Client: My target is a GntR family transcriptional regulator from Eubacteriales, possibly just one domain of it. Its sequence mixes greasy side chains with many charged ones, so a binder has to cover nonpolar surface without stranding polar groups away from water. How does a nanobody manage that?

Target: MFSIDVSGREPIYIQIEKSIIKFINLGIYEENSPLPSVRSLAMELGINPNTVSKAYRDLEQQGVIYTIAGKGVFVNKTELESVHEKIASQIKAVVSDAKMAGMNKNDVVDIVNGVWRKSDD

Starting nanobody: QVQLQESGGGSVQAGGSLTLSCAASGYTGSIVVMGWFRQAPGKENEGVAAIGTRRGGTTYADSVKGRFTISRDNAKDTVYLRMNSLKPEDTAIYYCASATVFPLTRRLYDYWGQGTQVTVSS

Predicted starting complex, target first:
């Protein structure tokens, strides 16, 4: 379940973006699924509508969501694959850096196992 | 208009198991997420688990990860919550809920069942 951490760990609009991307990646929120309106989500979270608008604009610029005027905001089909490809490239780069820094394979695998054991915050 | 009906609640000893069911009827084609929430005496309503209605992706509260499993029967518009290794702190009224938009909060779930009691004695 999603909750906003107002204590300031991350900007609220980043938390919104990450939560939407996470639920899309988990397969909970699927292609062409409607998102709540900016106003509705801002009311439910008790935050400034401009914060929600920024999150939605950033996601739309990334191709994660799209807008149909008069209809609302929706999950975009093609950006799930693009997000996975981008993340895979980042993982490869970091693992390559770890090798160059002298970490062995087991050290890297132990870190991966640790991430998957940790509950989602 | 969607109607949700829970069943399967009851009393069980700590360490036991129960499976809850939630049957959805009415205009169910617009539902994008179904989930389970619970309210223990003196506590706030909390999300337990949720499932997407097409691909079946799932998420769980930390307190139930590894013990509870949410699943869906596509043919029957029915969602299940299999609860294993139950603890006294799992005692609560369990509510099924559904949403027609991405439900970042529990208030964005549009339809709710009447609740079913789960009691876990030590």
């Amino acid at each position: 379940m999603f909750s906003i951490d107002v204590s300031g760990r991350e900007p609220i609009y980043i938390q919104i973006e990450k939560s939407i991307i996470k639920f899309i990646n988990l397969g909970i929120y699927e292609e062409n699924s409607p998102l709540p309106s900016v106003r509705s989500l801002a009311m439910e979270l008790g935050i400034n509508p401009n914060t929600v608008s920024k999150a939605y604009r950033d996601l739309e610029q990334q191709g994660v969501i799209y807008t149909i005027a008069g209809k609302g905001v929706f999950v975009n089909k093609t950006e799930l694959e693009s997000v996975h490809e981008k993340i895979a490239s980042q993982i490869k780069a970091v693992v390559s850096d770890a090798k160059m820094a002298g970490m062995n394979k087991n050290d890297v695998v132990d870190i991966v196992n640790g991430v998957w054991r940790k509950s989602d915050d | 208009q969607v109607q949700l009906q829970e069943s399967g609640g009851g009393s069980v000893q700590a360490g036991g198991s129960l499976t809850l069911s939630c049957a959805a009827s009415g205009y169910t084609g617009s539902i994008v997420v179904m989930g389970w929430f619970r309210q223990a005496p003196g506590k706030e309503n909390e999300g337990v688990a949720a499932i997407g209605t097409r691909r079946g992706g799932t998420t769980y509260a930390d307190s139930v990860k590894g013990r509870f499993t949410i699943s869906r029967d596509n043919a029957k518009d029915t969602v299940y919550l299999r609860m294993n290794s139950l603890k006294p702190e799992d005692t609560a009224i369990y509510y099924c809920a559904s949403a027609t938009v991405f439900p970042l909060t529990r208030r964005l779930y549009d339809y709710w069942g009447q609740g079913t009691q789960v009691t876990v004695s030590s």

Consultant: We can take it mutation by mutation, comparing each variant with the parent, the best design so far. All structures and effects here come from comparing computed interfaces, and none is measured. Residues are numbered sequentially along each chain, without an antibody numbering scheme.

Client: The first round is L104M, in the binder's CDR3. Is it worth synthesizing if I want tighter binding?

Consultant: The starting design cannot be placed reliably on the target, so L104 has no known partners. Probably not: predicted binding looks unchanged. The placement stays uncertain, and one greasy side chain seems to do about as well as the other.

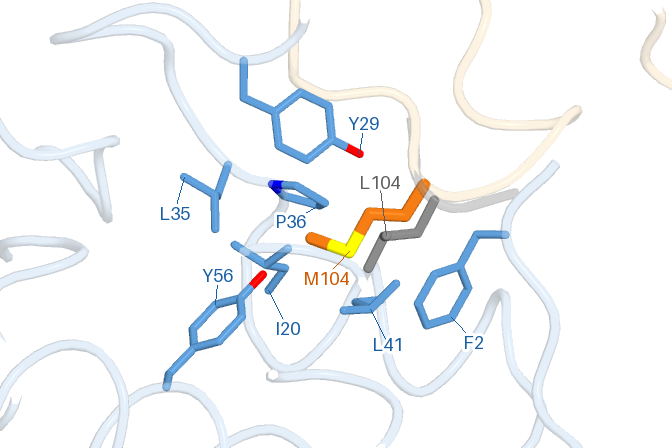
L104M near target F2, I20, P36 and L41, with the old side chain in gray, the new one in orange and target residues in blue. These views use one predicted model apiece and draw its polar contacts as dashes; the text counts only contacts that most of the models share.

Client: Does G52R, in CDR2, undermine the parent?

Consultant: G52 has no dependable contacts either. Yes, the mutation is predicted to weaken binding. With the docking still unsettled, I can only guess that arginine is too large for a spot that held no side chain.

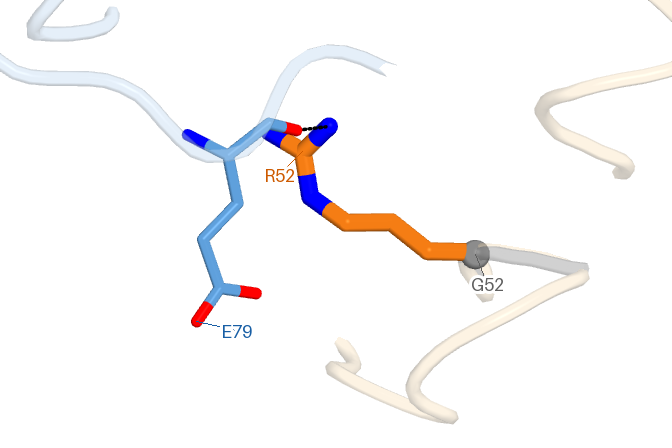
G52R with target E79, the old binder laid onto the new pose.

Client: Explain what V33G, in CDR1, does to binding.

Consultant: What V33 touches is likewise unclear. The change impairs predicted binding. Glycine removes nonpolar surface and loosens the backbone, but there is no trustworthy structure to show whether either matters.

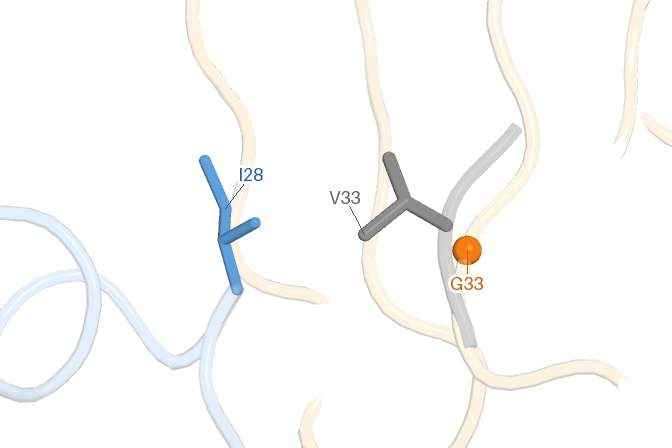
V33G with target I28.

Client: Does binding get better or worse with L104E?

Consultant: This replaces the same unplaced leucine with an acid. Worse, most likely. The pose remains uncertain, but since methionine is tolerated and glutamate is not, the position probably prefers a nonpolar group.

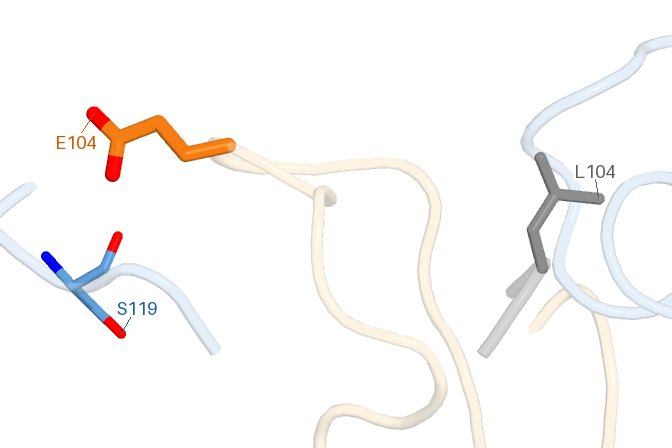
L104E with target S119, the old binder laid onto the new pose.

Client: Would T53V in CDR2, together with Y109F in CDR3, be a step backward?

Consultant: Neither old residue has a partner I can name. No, the pair is a predicted step forward and becomes the parent. A credible pose emerges, with F109 against the target's F2 and V53 making no consistent contact. Both mutations remove a hydroxyl, which may make burial easier, though I cannot divide the credit.

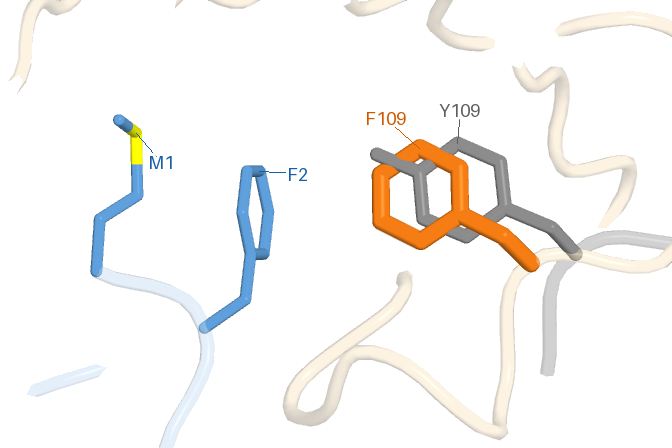
Y109F with target M1 and F2.

Client: Is a variant with P103K and R106V, both in CDR3, worth making?

Consultant: In the parent, P103 rests against target F2 and Y29, and its backbone hydrogen-bonds to Y29. R106 pairs backbone to backbone with F2. No, it probably binds far worse, and the placement becomes unreliable again. Trading a rigid proline for a flexible, charged lysine beside aromatic rings could be costly, but this round cannot separate the mutations.

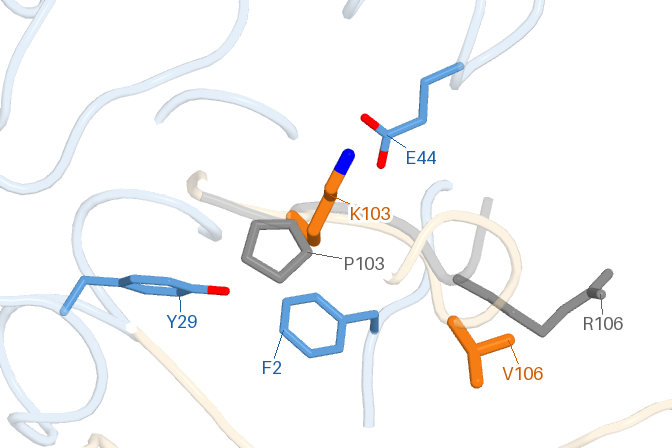
P103K and R106V with target F2, Y29 and E44.

Client: Do A50V in CDR2 and R106I undercut what the parent does well?

Consultant: A50 touches target F2, and R106 has that backbone bond. No, the variant keeps pace in the prediction, so the parent stays. V50 reaches M1 as well as F2, while I106 only grazes F2. Binder V33 picks up target I28, and binder T59 loses target F23. Gains and losses may cancel. Tolerating a branched residue at 106 also casts suspicion on P103K in the previous round.

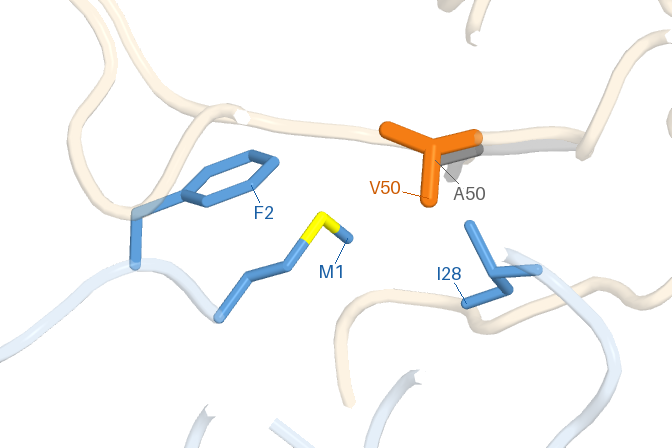
A50V with target M1, F2 and I28.

Client: What does L108M, in CDR3, do?

Consultant: L108 lies against target P36 and E44. The mutation enhances predicted binding and is carried forward. M108 keeps the same partners, but its neighbor T105 leaves target L45 to touch and hydrogen-bond with E44, and V33 meets target I28. Perhaps the unbranched, more flexible methionine lets the loop settle better.

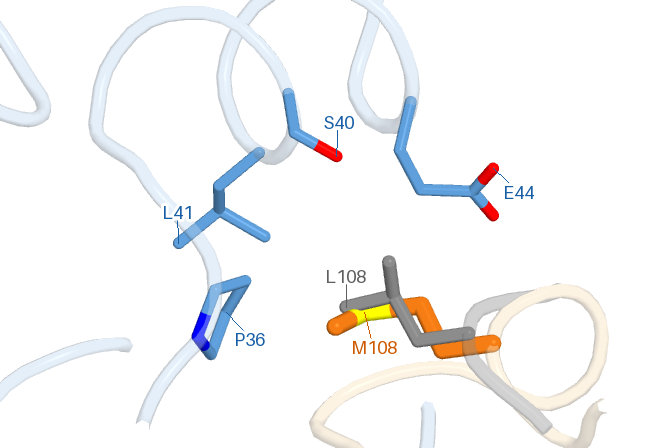
L108M with target P36, S40, L41 and E44.

Client: Better or worse with R106T?

Consultant: R106 still holds target F2 through its backbone. Most likely neither, and the parent stands. Threonine keeps that bond, while binder L104 adds contact with target I16 and P36, and M108 with L41. A main-chain bond needs no particular side chain, which may be why arginine is dispensable.

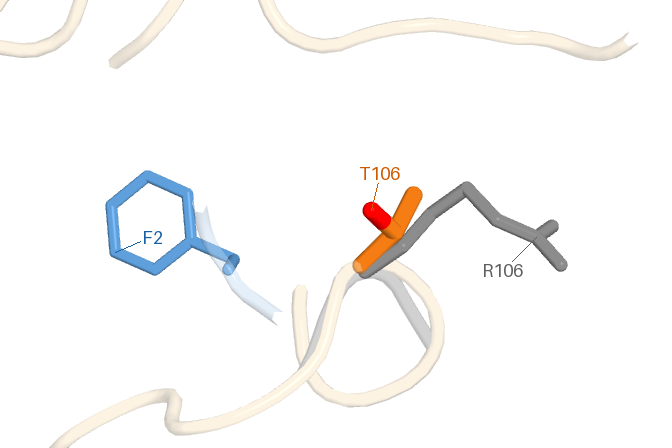
R106T with target F2.

Client: Would T105I set the binder back?

Consultant: T105, in CDR3, touches target E44 and hydrogen-bonds to it. No, the prediction is more like standing still, so it is not kept. Isoleucine gives up the bond but spreads across target F2, S3, I4, E44 and L45. The extra packing plausibly pays for the lost polar contact, and no more.

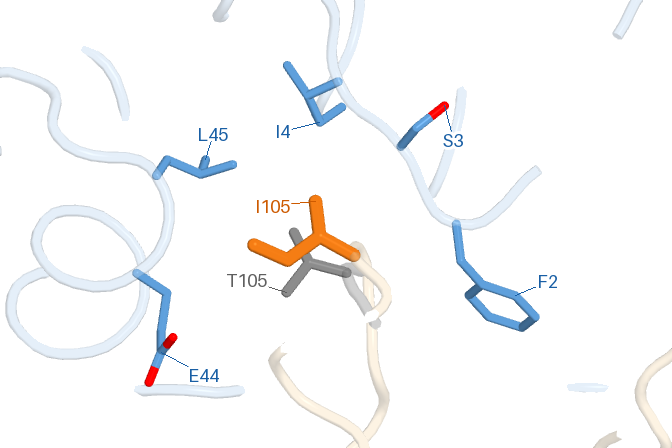
T105I with target F2, S3, I4, E44 and L45.

Client: Should I synthesize G52Y with R54K, both in CDR2?

Consultant: G52 just brushes target G27 and I28, while R54 lies along E30 and forms a salt bridge with it. No, expect much weaker binding. The binder no longer docks convincingly. Lysine preserves the charge, so I suspect crowding by tyrosine, in line with G52R, although the pair leaves that unproven.

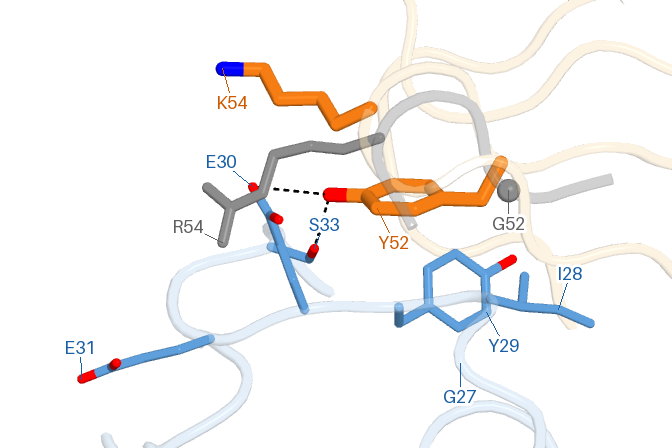
G52Y and R54K with the target's G27 to E31 stretch and S33.

Client: Do G52E and the CDR3 mutation V101I undermine the parent?

Consultant: G52 sits lightly by target G27 and I28, and V101 covers P34, L35 and P36. Yes, predicted binding falls sharply. E52 touches I28 but brings its negative charge close to target E30, and I101 has no stable contact. Binder G57 and F102 lose their backbone bonds to target G27 and P34, and V33 loses I28. New contacts from T59 and L104 do not compensate. Repulsion and added bulk may both displace the loops.

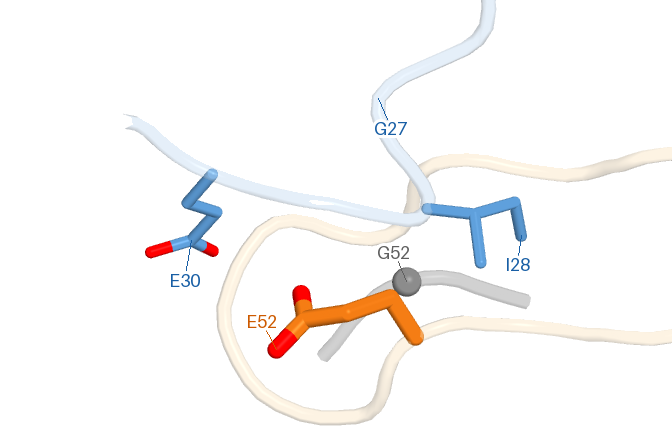
G52E with target G27, I28 and E30.

Client: Explain the effect of F102N, in CDR3.

Consultant: F102 contacts target Y29, E30, S33 and V75, and its backbone bonds to that of P34. The mutation greatly enhances predicted binding, giving a new parent. N102 keeps the backbone pairing, adds hydrogen bonds to S33 and the P34 backbone, and nestles against Y29, P34 and L35. Binder R54 and R55 gain backbone hydrogen bonds to target E30, and L104 reaches I16, though G57 lets go of G27. A small amide probably satisfies polar groups that the phenyl ring could only cover, and may leave CDR2 room to approach.

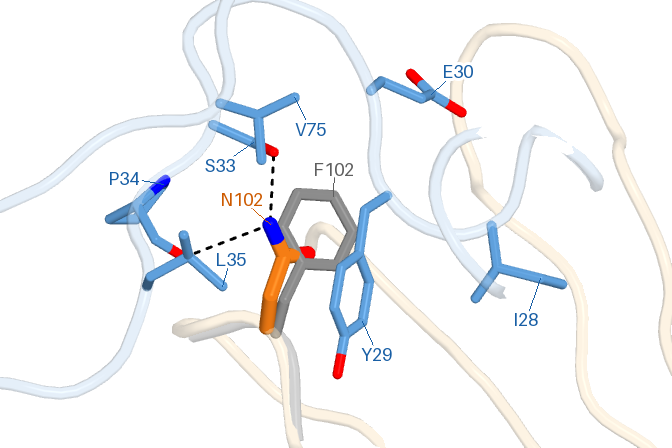
F102N with target Y29, E30, S33, P34, L35 and V75.

Client: Which way does binding go with V33D and V101H?

Consultant: V33 leans on target I28, and V101 on P34, L35 and P36. Worse, most likely, so both valines stay. D33 only skims I28 and Y29, and H101 retains P34 and L35 but loses P36. Each puts a polar group against nonpolar surface, so either could be responsible.

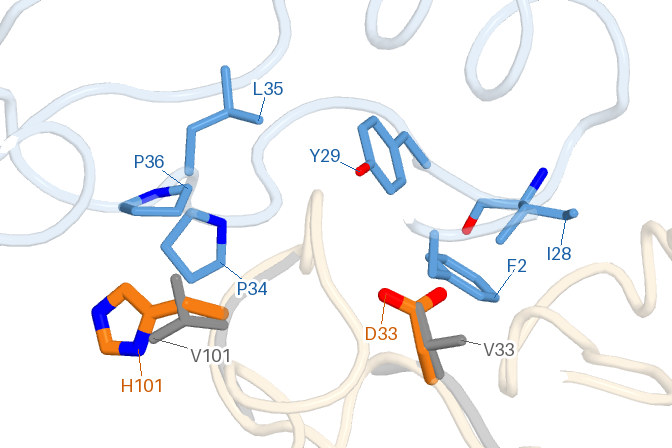
V101H and V33D with target I28, Y29, P34, L35 and P36.

Client: Is A50L a step backward?

Consultant: A50's partner is target F2. No, predicted binding holds level, and the parent remains. Leucine reaches M1, F2 and F23. Binder F37 gains target F2, R55 bridges to E31, and L104 gains I4. But P103 loses F2, and L104 loses both I16 and its backbone bond to S3. The larger side chain seems to rearrange the fit around the target's N-terminus without improving it.

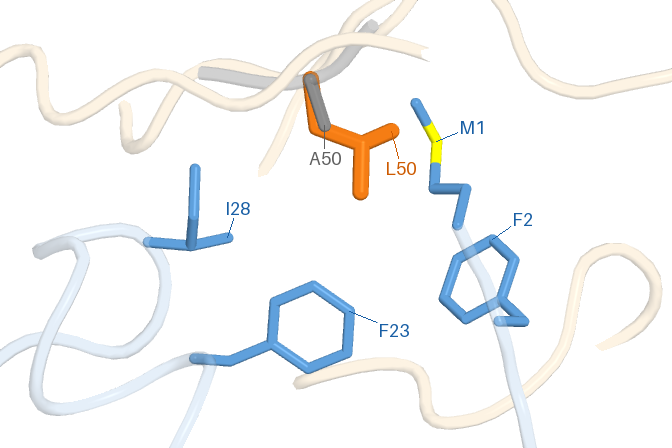
A50L with target M1, F2, F23 and I28.

Client: Is R54P worth making for tighter binding?

Consultant: R54 engages target E30 through packing, a salt bridge and a backbone hydrogen bond. Probably not; computed binding is about the same. Proline keeps only the packing. Binder R55 swaps its backbone bond to E30 for a salt bridge, and G57 regains its bond to target G27. The neighboring arginine apparently covers for the lost one.

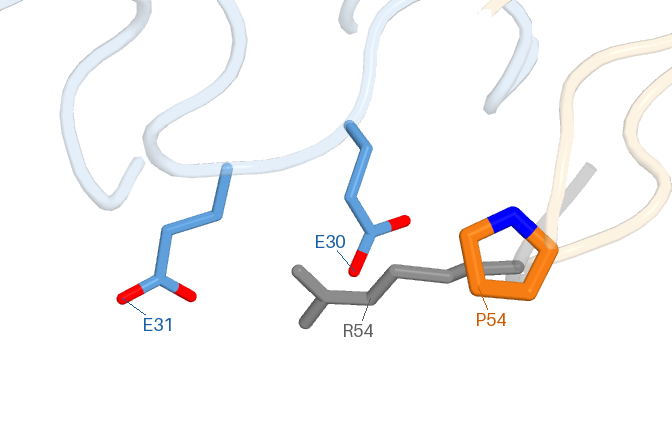
R54P with target E30 and E31.

Client: Which design comes out best overall?

Consultant: The one carrying T53V, F102N, L108M and Y109F. It is predicted to bind far better than the start, with a confidently modelled interface.

Final sequence: QVQLQESGGGSVQAGGSLTLSCAASGYTGSIVVMGWFRQAPGKENEGVAAIGVRRGGTTYADSVKGRFTISRDNAKDTVYLRMNSLKPEDTAIYYCASATVNPLTRRMFDYWGQGTQVTVSS

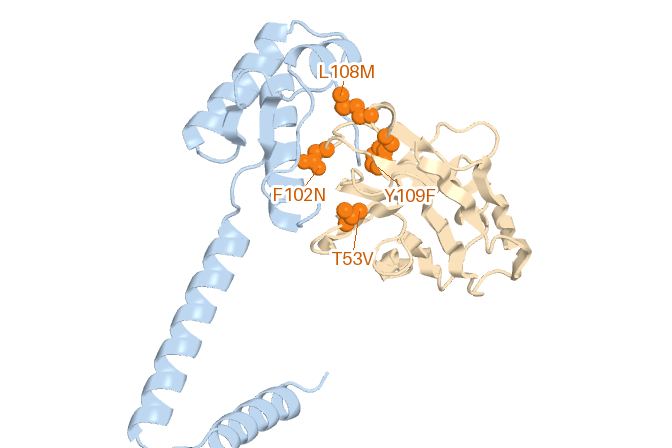
The final complex, with the target in pale blue, the binder in pale orange and side chains that differ from the start as orange spheres.

Client: So what does this target want from a binder?

Consultant: The predictions favor a CDR3 that combines nonpolar packing with well-placed hydrogen bonds. Binder position 102 does best with a small amide bonding to target S33 and P34. Around it, they favor valine at 101 over P34 to P36, proline at 103 beside F2 and Y29, and a greasy residue at 104, where leucine meets I16, I20, P36 and L41. Methionine suits 108, against P36, L41 and E44.

The target's N-terminus takes backbone bonds from binder 104 and 106, and nonpolar contact from A50 and F109. Its acids are met by arginines: binder R54 pairs with E30, R55 with E81 and R107 with E44. Binder V33 and T59 cover target I28.

Positions 50, 54, 105 and 106 tolerate the single substitutions tried, without predicted gain. The predictions argue against replacing glycine 52, putting an acid at 104 or stripping the side chain from 33. More tentatively, because the evidence comes from paired mutations, they also disfavor a charge at 33 or 103 and anything larger than valine at 101.